# Side-chain edits to a minibinder against a bacterial integrase SAM-like domain protein

The binding site on this bacterial integrase SAM-like N-terminal domain-containing protein posed a problem of mixed chemistry. Its helices and loops set nonpolar side chains among lysines, acids and backbone polar groups, so a binder had to cover greasy surface without stranding charges or hydrogen-bonding groups away from water.

Target sequence: MSKNIYRGPFKDNLQSYIELKRAVGYKFDTEESNLERFDRFMLQKHPEATALTKEIVLDWCNKKTYEARANQLCRASLIRQFGKYLDSIGIEAYVIPKGYYESFLFRTKRFSSGLEQDISPFA

Starting binder, a three-helix design of 63 residues: SLEEIREELRRMLKLLEVLLDDPEDIKYYSGNHIDPKIAKILKKMYRRFARRYKEITKILKSQ

Co-folded model of the target and the binder:
């Protein structure tokens, strides 16, 4: 019964993903709102995309001016989960590795987690 | 073919992982979690599909 609020290239996939999560009991209201921001980003910057490429994911996850690090990590986790969904249904998607959130969100690996160069923070 | 069946099982296992809570990502969630009764059912399905995936892998290795 939900109405599709999305307008970008992944609008139908976003709607299906949210419907599926809600069908198994997630409330998913905060996540729906954050995915709306992702949908708008895609419509504005990547309107013809057919895959969730690494370039798109990195562009989405870049730190915003005045953004708290926790919010940046939240945005990355959300798109990692959406990427896993796309992959599960056969759509090309880059999925951020769990152990690389810190190095993925910084421009150089030397500064991730303060010098933990090849060691995943989740190992 | 057995390889096609195994690939279908792999995708089904990936989808079940999307639906079940991932402890590594929970710390970034602000919403509700999966319904515990539904989670129990999905975990049973996961175990059955994983078993079959392993069985088919063993058969393919013996060829």
């Amino acid at each position: 019964m939900s109405k599709n609020i999305y307008r970008g290239p992944f609008k139908d996939n976003l709607q299906s993903y949210i419907e599926l999560k809600r069908a198994v009991g997630y409330k998913f209201d905060t996540e729906e709102s954050n995915l709306e921001r992702f949908d708008r980003f895609m419509l504005q910057k990547h309107p013809e995309a057919t895959a969730l490429t690494k370039e798109i994911v990195l562009d989405w996850c870049n730190k915003k001016t005045y953004e708290a690090r926790a919010n940046q990590l939240c945005r990355a986790s959300l798109i990692r989960q959406f990427g896993k969904y796309l992959d599960s249904i056969g759509i090309e998607a880059y999925v951020i590795p769990k152990g690389y959130y810190e190095s993925f969100l910084f421009r150089t690996k030397r500064f991730s987690s303060g010098l933990e160069q090849d060691i995943s923070p989740f190992a | 073919s057995l390889e096609e069946i195994r690939e279908e099982l792999r995708r089904m296992l990936k989808l079940l992982e999307v639906l079940l809570d991932d402890p590594e990502d929970i710390k970034y969630y602000s919403g509700n979690h999966i319904d515990p009764k539904i989670a129990k059912i999905l975990k049973k399905m996961y175990r059955r599909f994983a078993r079959r995936y392993k069985e088919i892998t063993k058969i393919l290795k013996s060829q």

Every structure and outcome described here was computed, and none came from experiment. In each trial a script edited the incumbent, the best design up to that point, and edits were carried forward only after a predicted gain. All edited positions belonged to the binder.

## Trial 1: leucine 19 to isoleucine

Changing leucine 19 to isoleucine left the modelled interface about level. Both isomers, late in the first helix, lay against target Leu20 and Val24 and kept a backbone hydrogen bond to target Tyr26, suggesting that either branching pattern fitted.

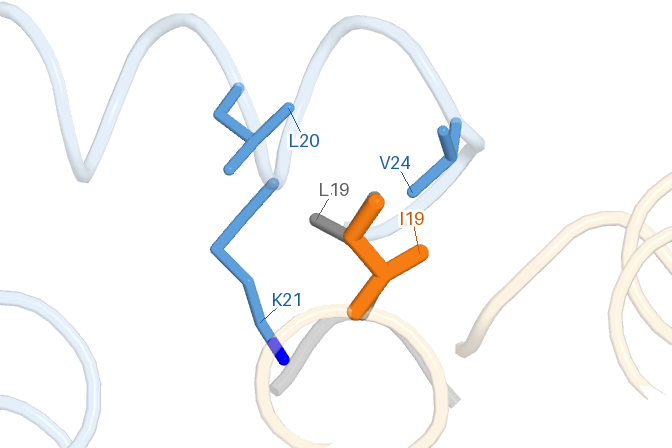
Leucine 19 to isoleucine, with the old side chain in gray, the new in orange, and target Leu20, Lys21 and Val24 in blue. These views use one predicted model apiece and draw its polar contacts as dashes; a bond that most other predictions lack is treated as absent in the text.

## Trial 2: asparagine 32 to glutamine

Asparagine 32 to glutamine gave a predicted gain and was kept. In the loop after the second helix, asparagine had rested against target Lys27. Glutamine hydrogen-bonded to the backbone of target Gly25 and paired its own backbone with that of Lys27. The extra methylene probably helped the amide reach the target's main chain. A salt bridge also appeared between binder Arg10 and target Asp87.

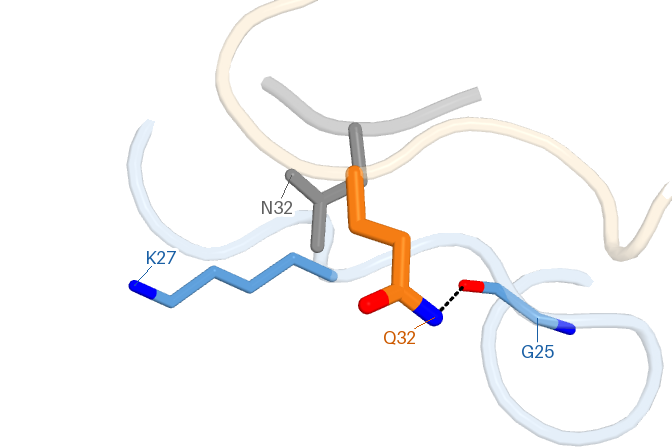
Asparagine 32 to glutamine, beside target Gly25 and Lys27.

## Trial 3: leucine 19 to phenylalanine, with edits at 28, 32 and 34

Leucine 19 to phenylalanine, tyrosine 28 to threonine, glutamine 32 to asparagine and isoleucine 34 to asparagine together caused a large predicted loss. The binder could no longer be placed reliably. Three of the replaced residues had met the target between Leu20 and Lys27, and the tyrosine had covered target Leu73, Cys74 and Ser77. No single edit could be blamed.

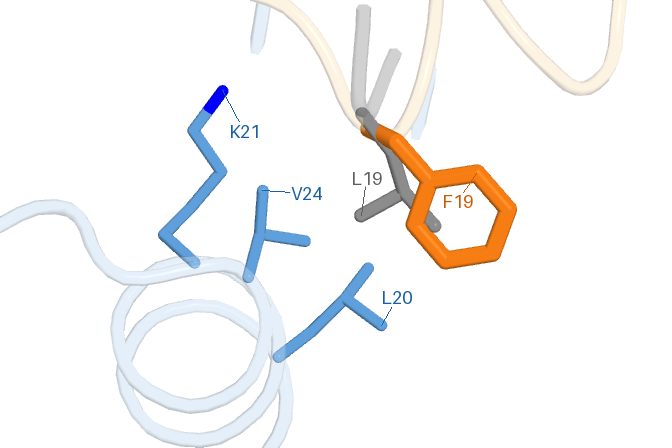
Leucine 19 to phenylalanine, with target Leu20, Lys21 and Val24.

## Trial 4: lysine 54 to arginine

Lysine 54 to arginine made no appreciable predicted difference. The edit preserved a positive charge on the third helix, where neither residue held a lasting contact with the target.

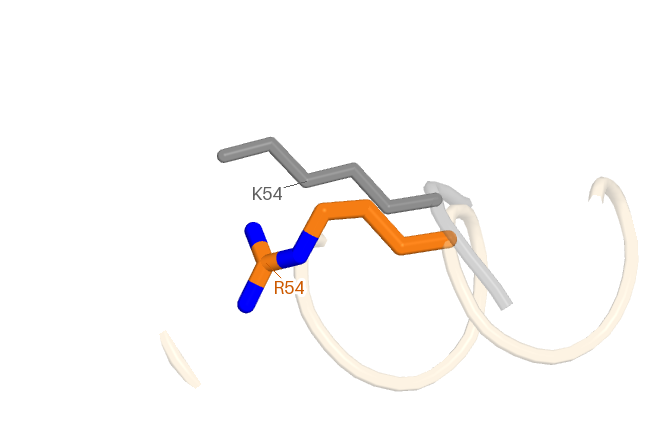
Lysine 54 to arginine, with no target residue near enough to draw.

## Trial 5: isoleucine 34 to proline

With isoleucine 34 to proline, the modelled interface deteriorated. This loop position still lay against target Val24 and Tyr26, but binder Asp22 lost its salt bridge to target Arg80, and binder Asp25 its hydrogen bond to target Ser77. Proline restricts the backbone, which may have disturbed contacts beyond its own.

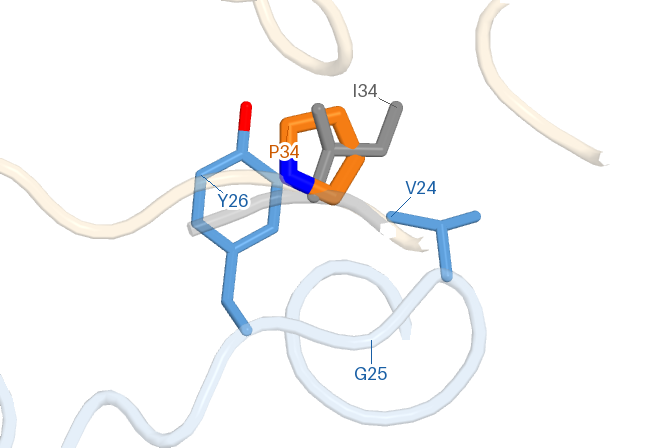
Isoleucine 34 to proline, near target Val24, Gly25 and Tyr26.

## Trial 6: lysine 14 to aspartate, with edits at 15, 18 and 28

Lysine 14 to aspartate, leucine 15 to methionine, valine 18 to methionine and tyrosine 28 to isoleucine produced a large predicted loss. Both methionines found packing partners, but the aspartate sat near the like charge of target Asp87, and the isoleucine held none of the tyrosine's contacts. The binder shifted and lost salt bridges to target Arg80 and Lys84. Repulsion and lost aromatic packing were plausible causes, though neither was isolated.

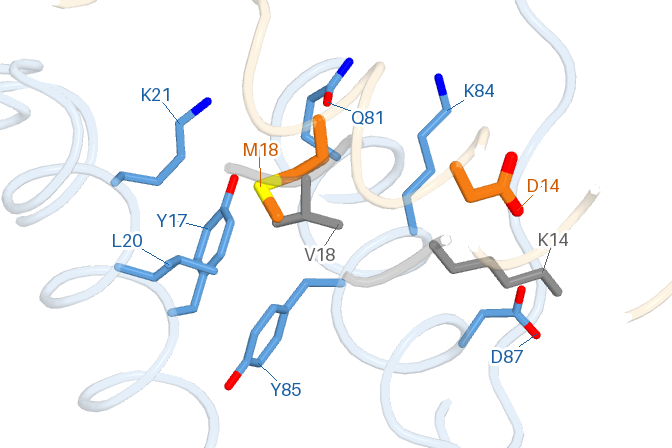
Valine 18 to methionine and lysine 14 to aspartate, among target residues including Tyr17, Lys21, Lys84, Tyr85 and Asp87.

## Trial 7: leucine 20 to histidine

On changing leucine 20 to histidine, the modelled interface deteriorated sharply. Both residues, at the end of the first helix, only grazed target Tyr26, so their direct contacts did not explain the result. Nearby hydrogen bonds rearranged, and the backbone bond from binder Leu19 to target Tyr26 disappeared, suggesting an indirect effect.

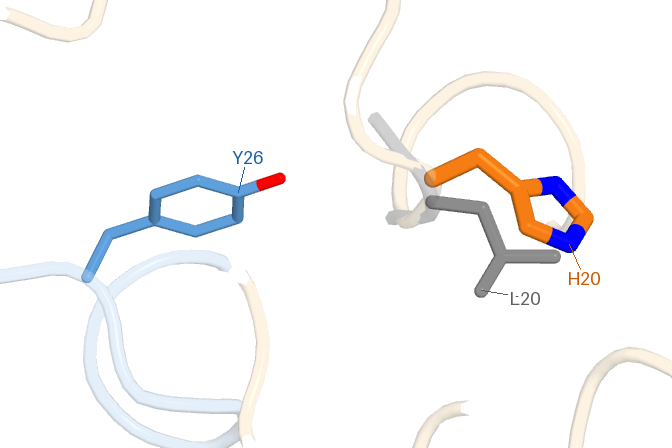
Leucine 20 to histidine, beside target Tyr26.

## Trial 8: aspartate 21 to methionine, with edits at 25, 30 and 34

Aspartate 21 to methionine, aspartate 25 to glutamate, serine 30 to asparagine and isoleucine 34 to proline together improved the modelled interface, and all four entered the incumbent. Binder Met21, in the first loop, kept the packing against target Tyr26 but gave up the hydrogen bonds. On the second helix, Glu25 preserved the salt bridge to target Arg80 and the hydrogen bonds to target Ser77 and Gln81. Binder Asn30 lost the serine's bonds, while Pro34 packed as isoleucine had.

Elsewhere, binder Glu17 replaced Asp22 as the salt-bridge partner of target Lys84. These exchanges did not clearly explain the gain. Proline had been unfavorable alone, so the other edits either outweighed its cost or altered its setting.

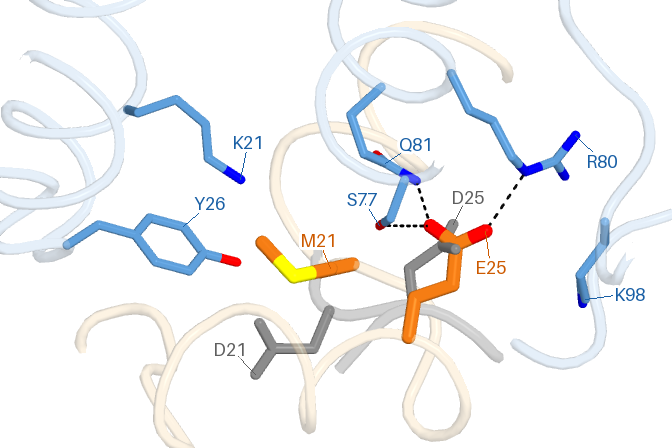
Aspartate 25 to glutamate and aspartate 21 to methionine, with target Lys21, Tyr26, Ser77, Arg80, Gln81 and Lys98.

## Trial 9: histidine 33 to isoleucine

Histidine 33 to isoleucine was predicted to be roughly neutral. Either loop residue merely brushed target Gly25 and Tyr26, which probably left added hydrophobicity little to act on.

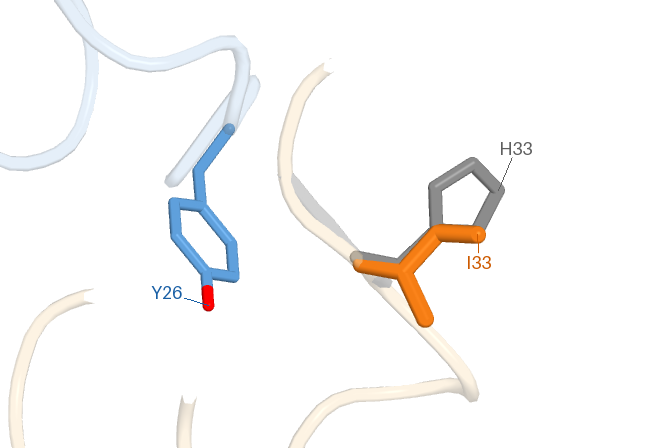
Histidine 33 to isoleucine, near target Tyr26.

## Trial 10: lysine 14 to valine

Lysine 14 to valine brought a predicted gain and was carried forward. Both residues packed from the first helix against target Lys84 and Ser88, so no new partner accounted for it. An uncharged side chain may have suited a spot where lysine faced the positive target Lys84 and aspartate, tried earlier, had faced the negative target Asp87.

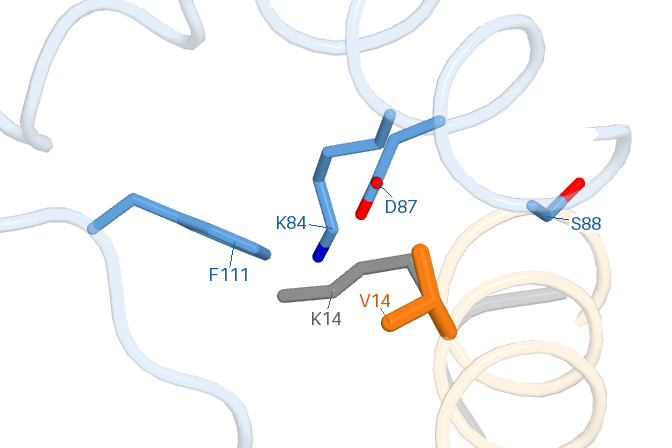
Lysine 14 to valine, with target Lys84, Asp87, Ser88 and Phe111.

## Trial 11: glutamate 17 to serine

After glutamate 17 to serine, the modelled interface fared about the same. The first-helix glutamate had formed a salt bridge with target Lys84 and reached target Ser113, Gly114 and Phe122. Serine offered only a hydrogen bond to Lys84, so the longer reach seemed dispensable.

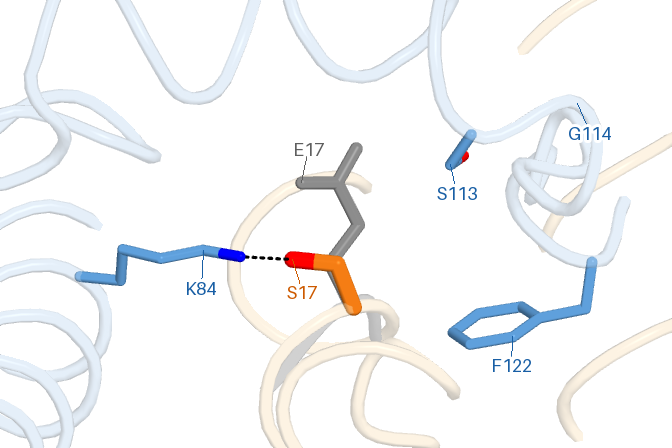
Glutamate 17 to serine, with target Lys84, Ser113, Gly114 and Phe122.

## Trial 12: isoleucine 38 to leucine

Isoleucine 38 to leucine yielded no clear predicted gain or loss. Both third-helix side chains met target Val24, which apparently accepted either aliphatic shape.

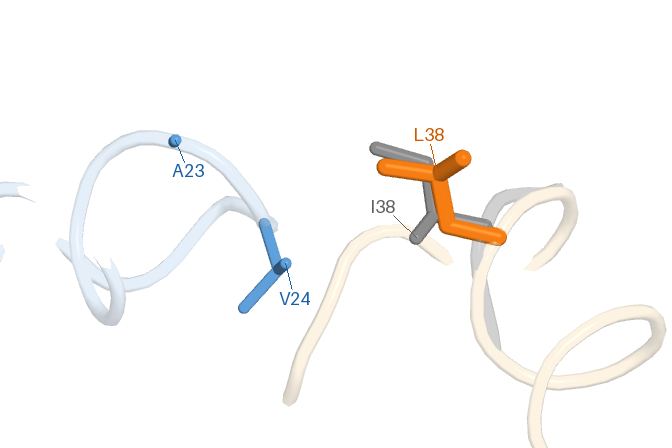
Isoleucine 38 to leucine, beside target Ala23 and Val24.

## Trial 13: valine 14 to tyrosine, with edits at 28, 29 and 38

With valine 14 to tyrosine, tyrosine 28 to phenylalanine, tyrosine 29 to serine and isoleucine 38 to methionine, the modelled interface deteriorated greatly. On the binder's second helix, Tyr29 had packed against target Glu31, Ser77 and Leu78 and hydrogen-bonded to the last two, whereas serine scarcely reached Glu31. The other new residues still packed, with binder Tyr14 extending to target Phe122, and the binder shifted. Removing the ring at 29 was a likely contributor, but was not tested alone.

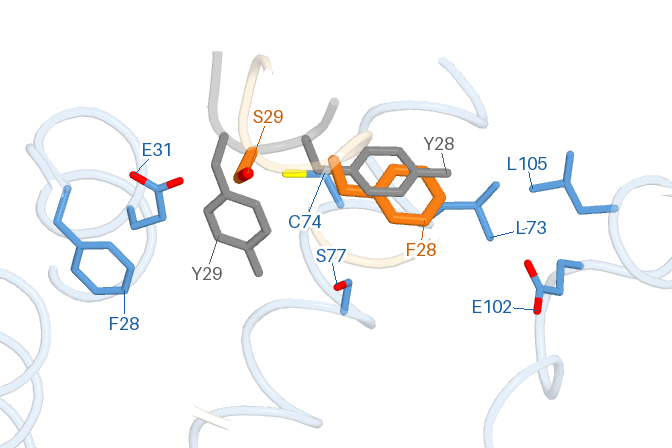
Tyrosine 28 to phenylalanine and tyrosine 29 to serine, among target residues including Glu31, Leu73, Cys74, Ser77 and Glu102.

## Trial 14: arginine 11 to methionine

Arginine 11 to methionine left the prediction essentially unchanged. Methionine kept this first-helix position against target Ser88 and also reached target Ile89, but the added nonpolar contact brought no evident benefit.

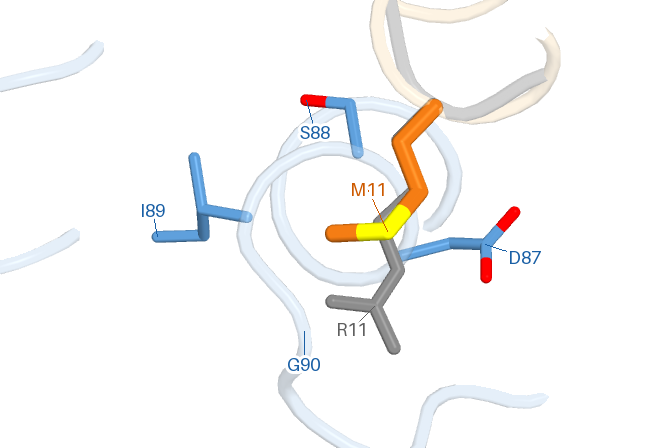
Arginine 11 to methionine, with target Asp87, Ser88, Ile89 and Gly90.

## Trial 15: tyrosine 53 to arginine

Tyrosine 53 to arginine had little predicted effect. The ring had rested on target Leu115, and arginine found no stable partner, implying that this third-helix contact contributed little.

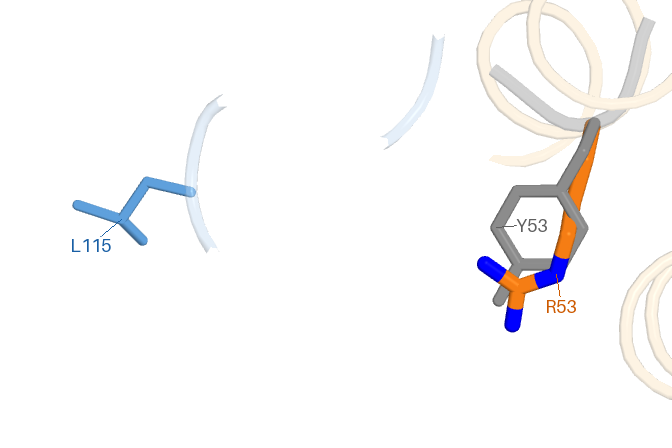
Tyrosine 53 to arginine, near target Leu115.

## Trial 16: alanine 50 to tyrosine

With alanine 50 to tyrosine, the modelled interface held steady. Neither the methyl group nor the much larger ring engaged the target consistently from this third-helix position.

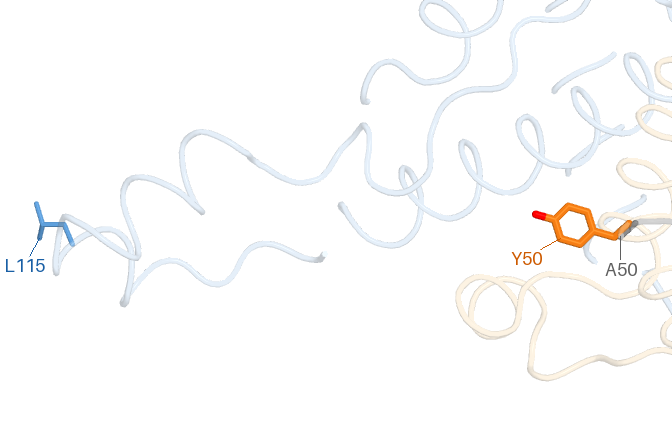
Alanine 50 to tyrosine, with target Leu115.

## Trial 17: aspartate 35 to tyrosine

Aspartate 35 to tyrosine led to a large predicted loss. The loop aspartate had shared a main-chain hydrogen bond with target Val24. Tyrosine instead lay against target Val24 and Gly25, the binder moved, and binder Asp22 lost its salt bridge to target Lys98. Accommodating the ring probably disrupted a backbone pairing that packing could not replace.

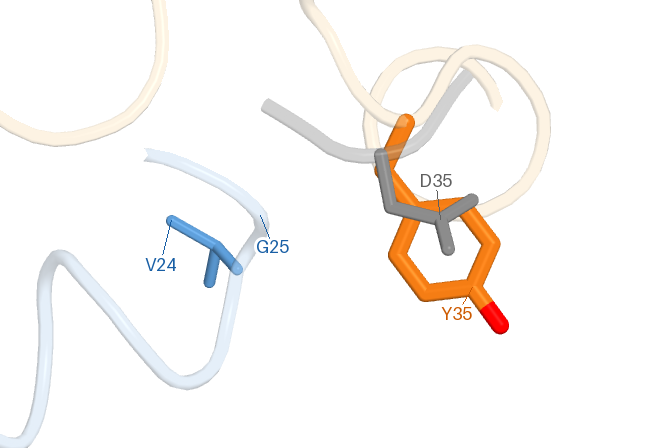
Aspartate 35 to tyrosine, beside target Val24 and Gly25.

## Trial 18: tyrosine 28 to phenylalanine

Made alone, tyrosine 28 to phenylalanine was about neutral in the prediction. The second-helix ring still covered target Leu73, Cys74 and Ser77, and the hydroxyl's bond to target Glu102 appeared expendable. This edit by itself therefore could not account for the loss in trial 13.

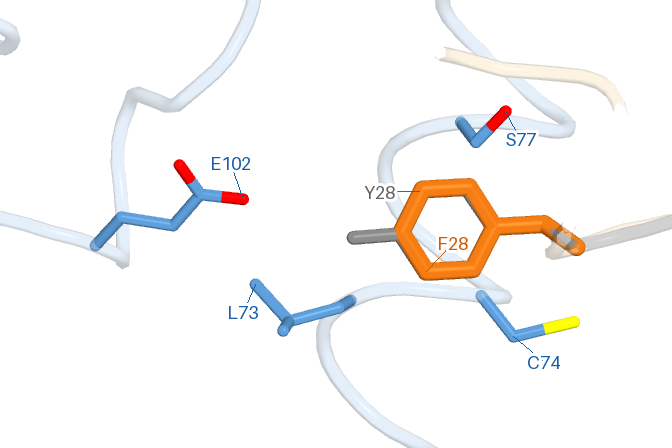
Tyrosine 28 to phenylalanine, with target Leu73, Cys74, Ser77 and Glu102.

## Trial 19: arginine 10 to valine, with edits at 19, 32 and 38

Arginine 10 to valine, leucine 19 to glutamine, glutamine 32 to methionine and isoleucine 38 to tyrosine gave a large predicted loss. No dependable binding arrangement emerged. The edits removed the charge paired with target Asp87, replaced two aliphatic partners of target Val24 and deleted an amide facing the target loop. Any of these could have contributed.

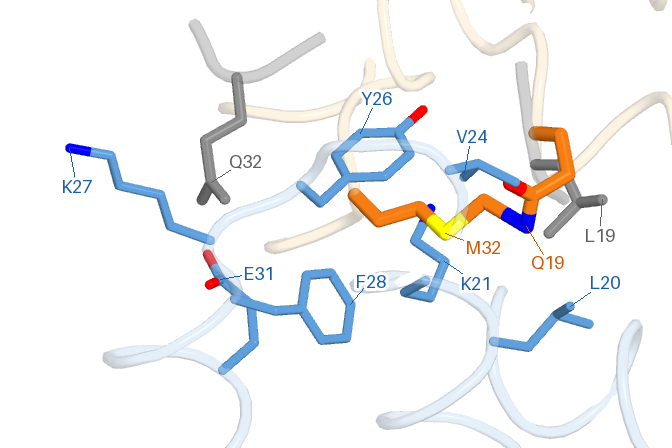
Glutamine 32 to methionine and leucine 19 to glutamine, superposed on the incumbent's pose, with target residues including Leu20, Val24, Tyr26, Lys27, Phe28 and Glu31.

## The final design and what the target favored

The design from trial 10 was the best overall, a large predicted gain over the start. It carried lysine 14 to valine, aspartate 21 to methionine, aspartate 25 to glutamate, serine 30 to asparagine, asparagine 32 to glutamine and isoleucine 34 to proline.

Final sequence: SLEEIREELRRMLVLLEVLLMDPEEIKYYNGQHPDPKIAKILKKMYRRFARRYKEITKILKSQ

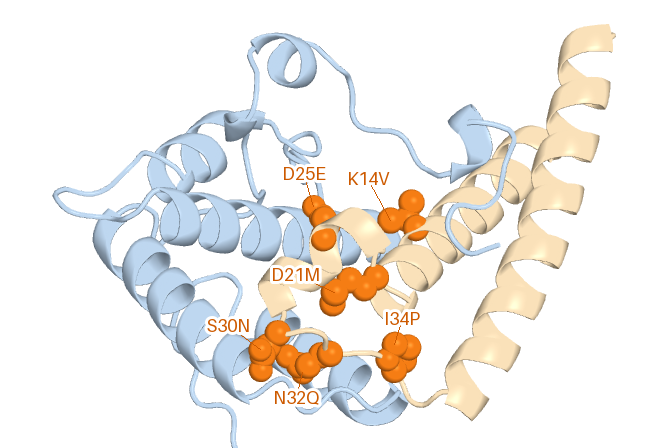
The whole final complex, with the target in pale blue, the binder in pale orange and side chains that differ from the start as orange spheres.

The predictions favored nonpolar cover around target Val24 and Tyr26, supplied by binder positions 19, 21, 34 and 38, with leucine or isoleucine serving about equally at 19 and 38. Beside that patch, they favored hydrogen bonds to the target's main chain, from glutamine at 32 and from the backbone at 19 and 35.

Along the target helix from Leu73 to Ser88, the preferred binder had a small, uncharged residue at 14, an acid at 25 facing target Arg80, an aromatic ring at 28 and tyrosine at 29, although the cases for 25 and 29 rested on contacts and combined edits. Binder positions 11, 17, 33, 50, 53 and 54 tolerated the substitutions tried without predicted benefit.

The predictions argued directly against histidine at binder position 20, tyrosine at 35 and proline at 34 without its accompanying edits. Less certainly, because other edits came with them, they disfavored an acid at 14, the removal of either ring at 28 or 29, and aromatic or polar replacements for the aliphatic residues around target Val24.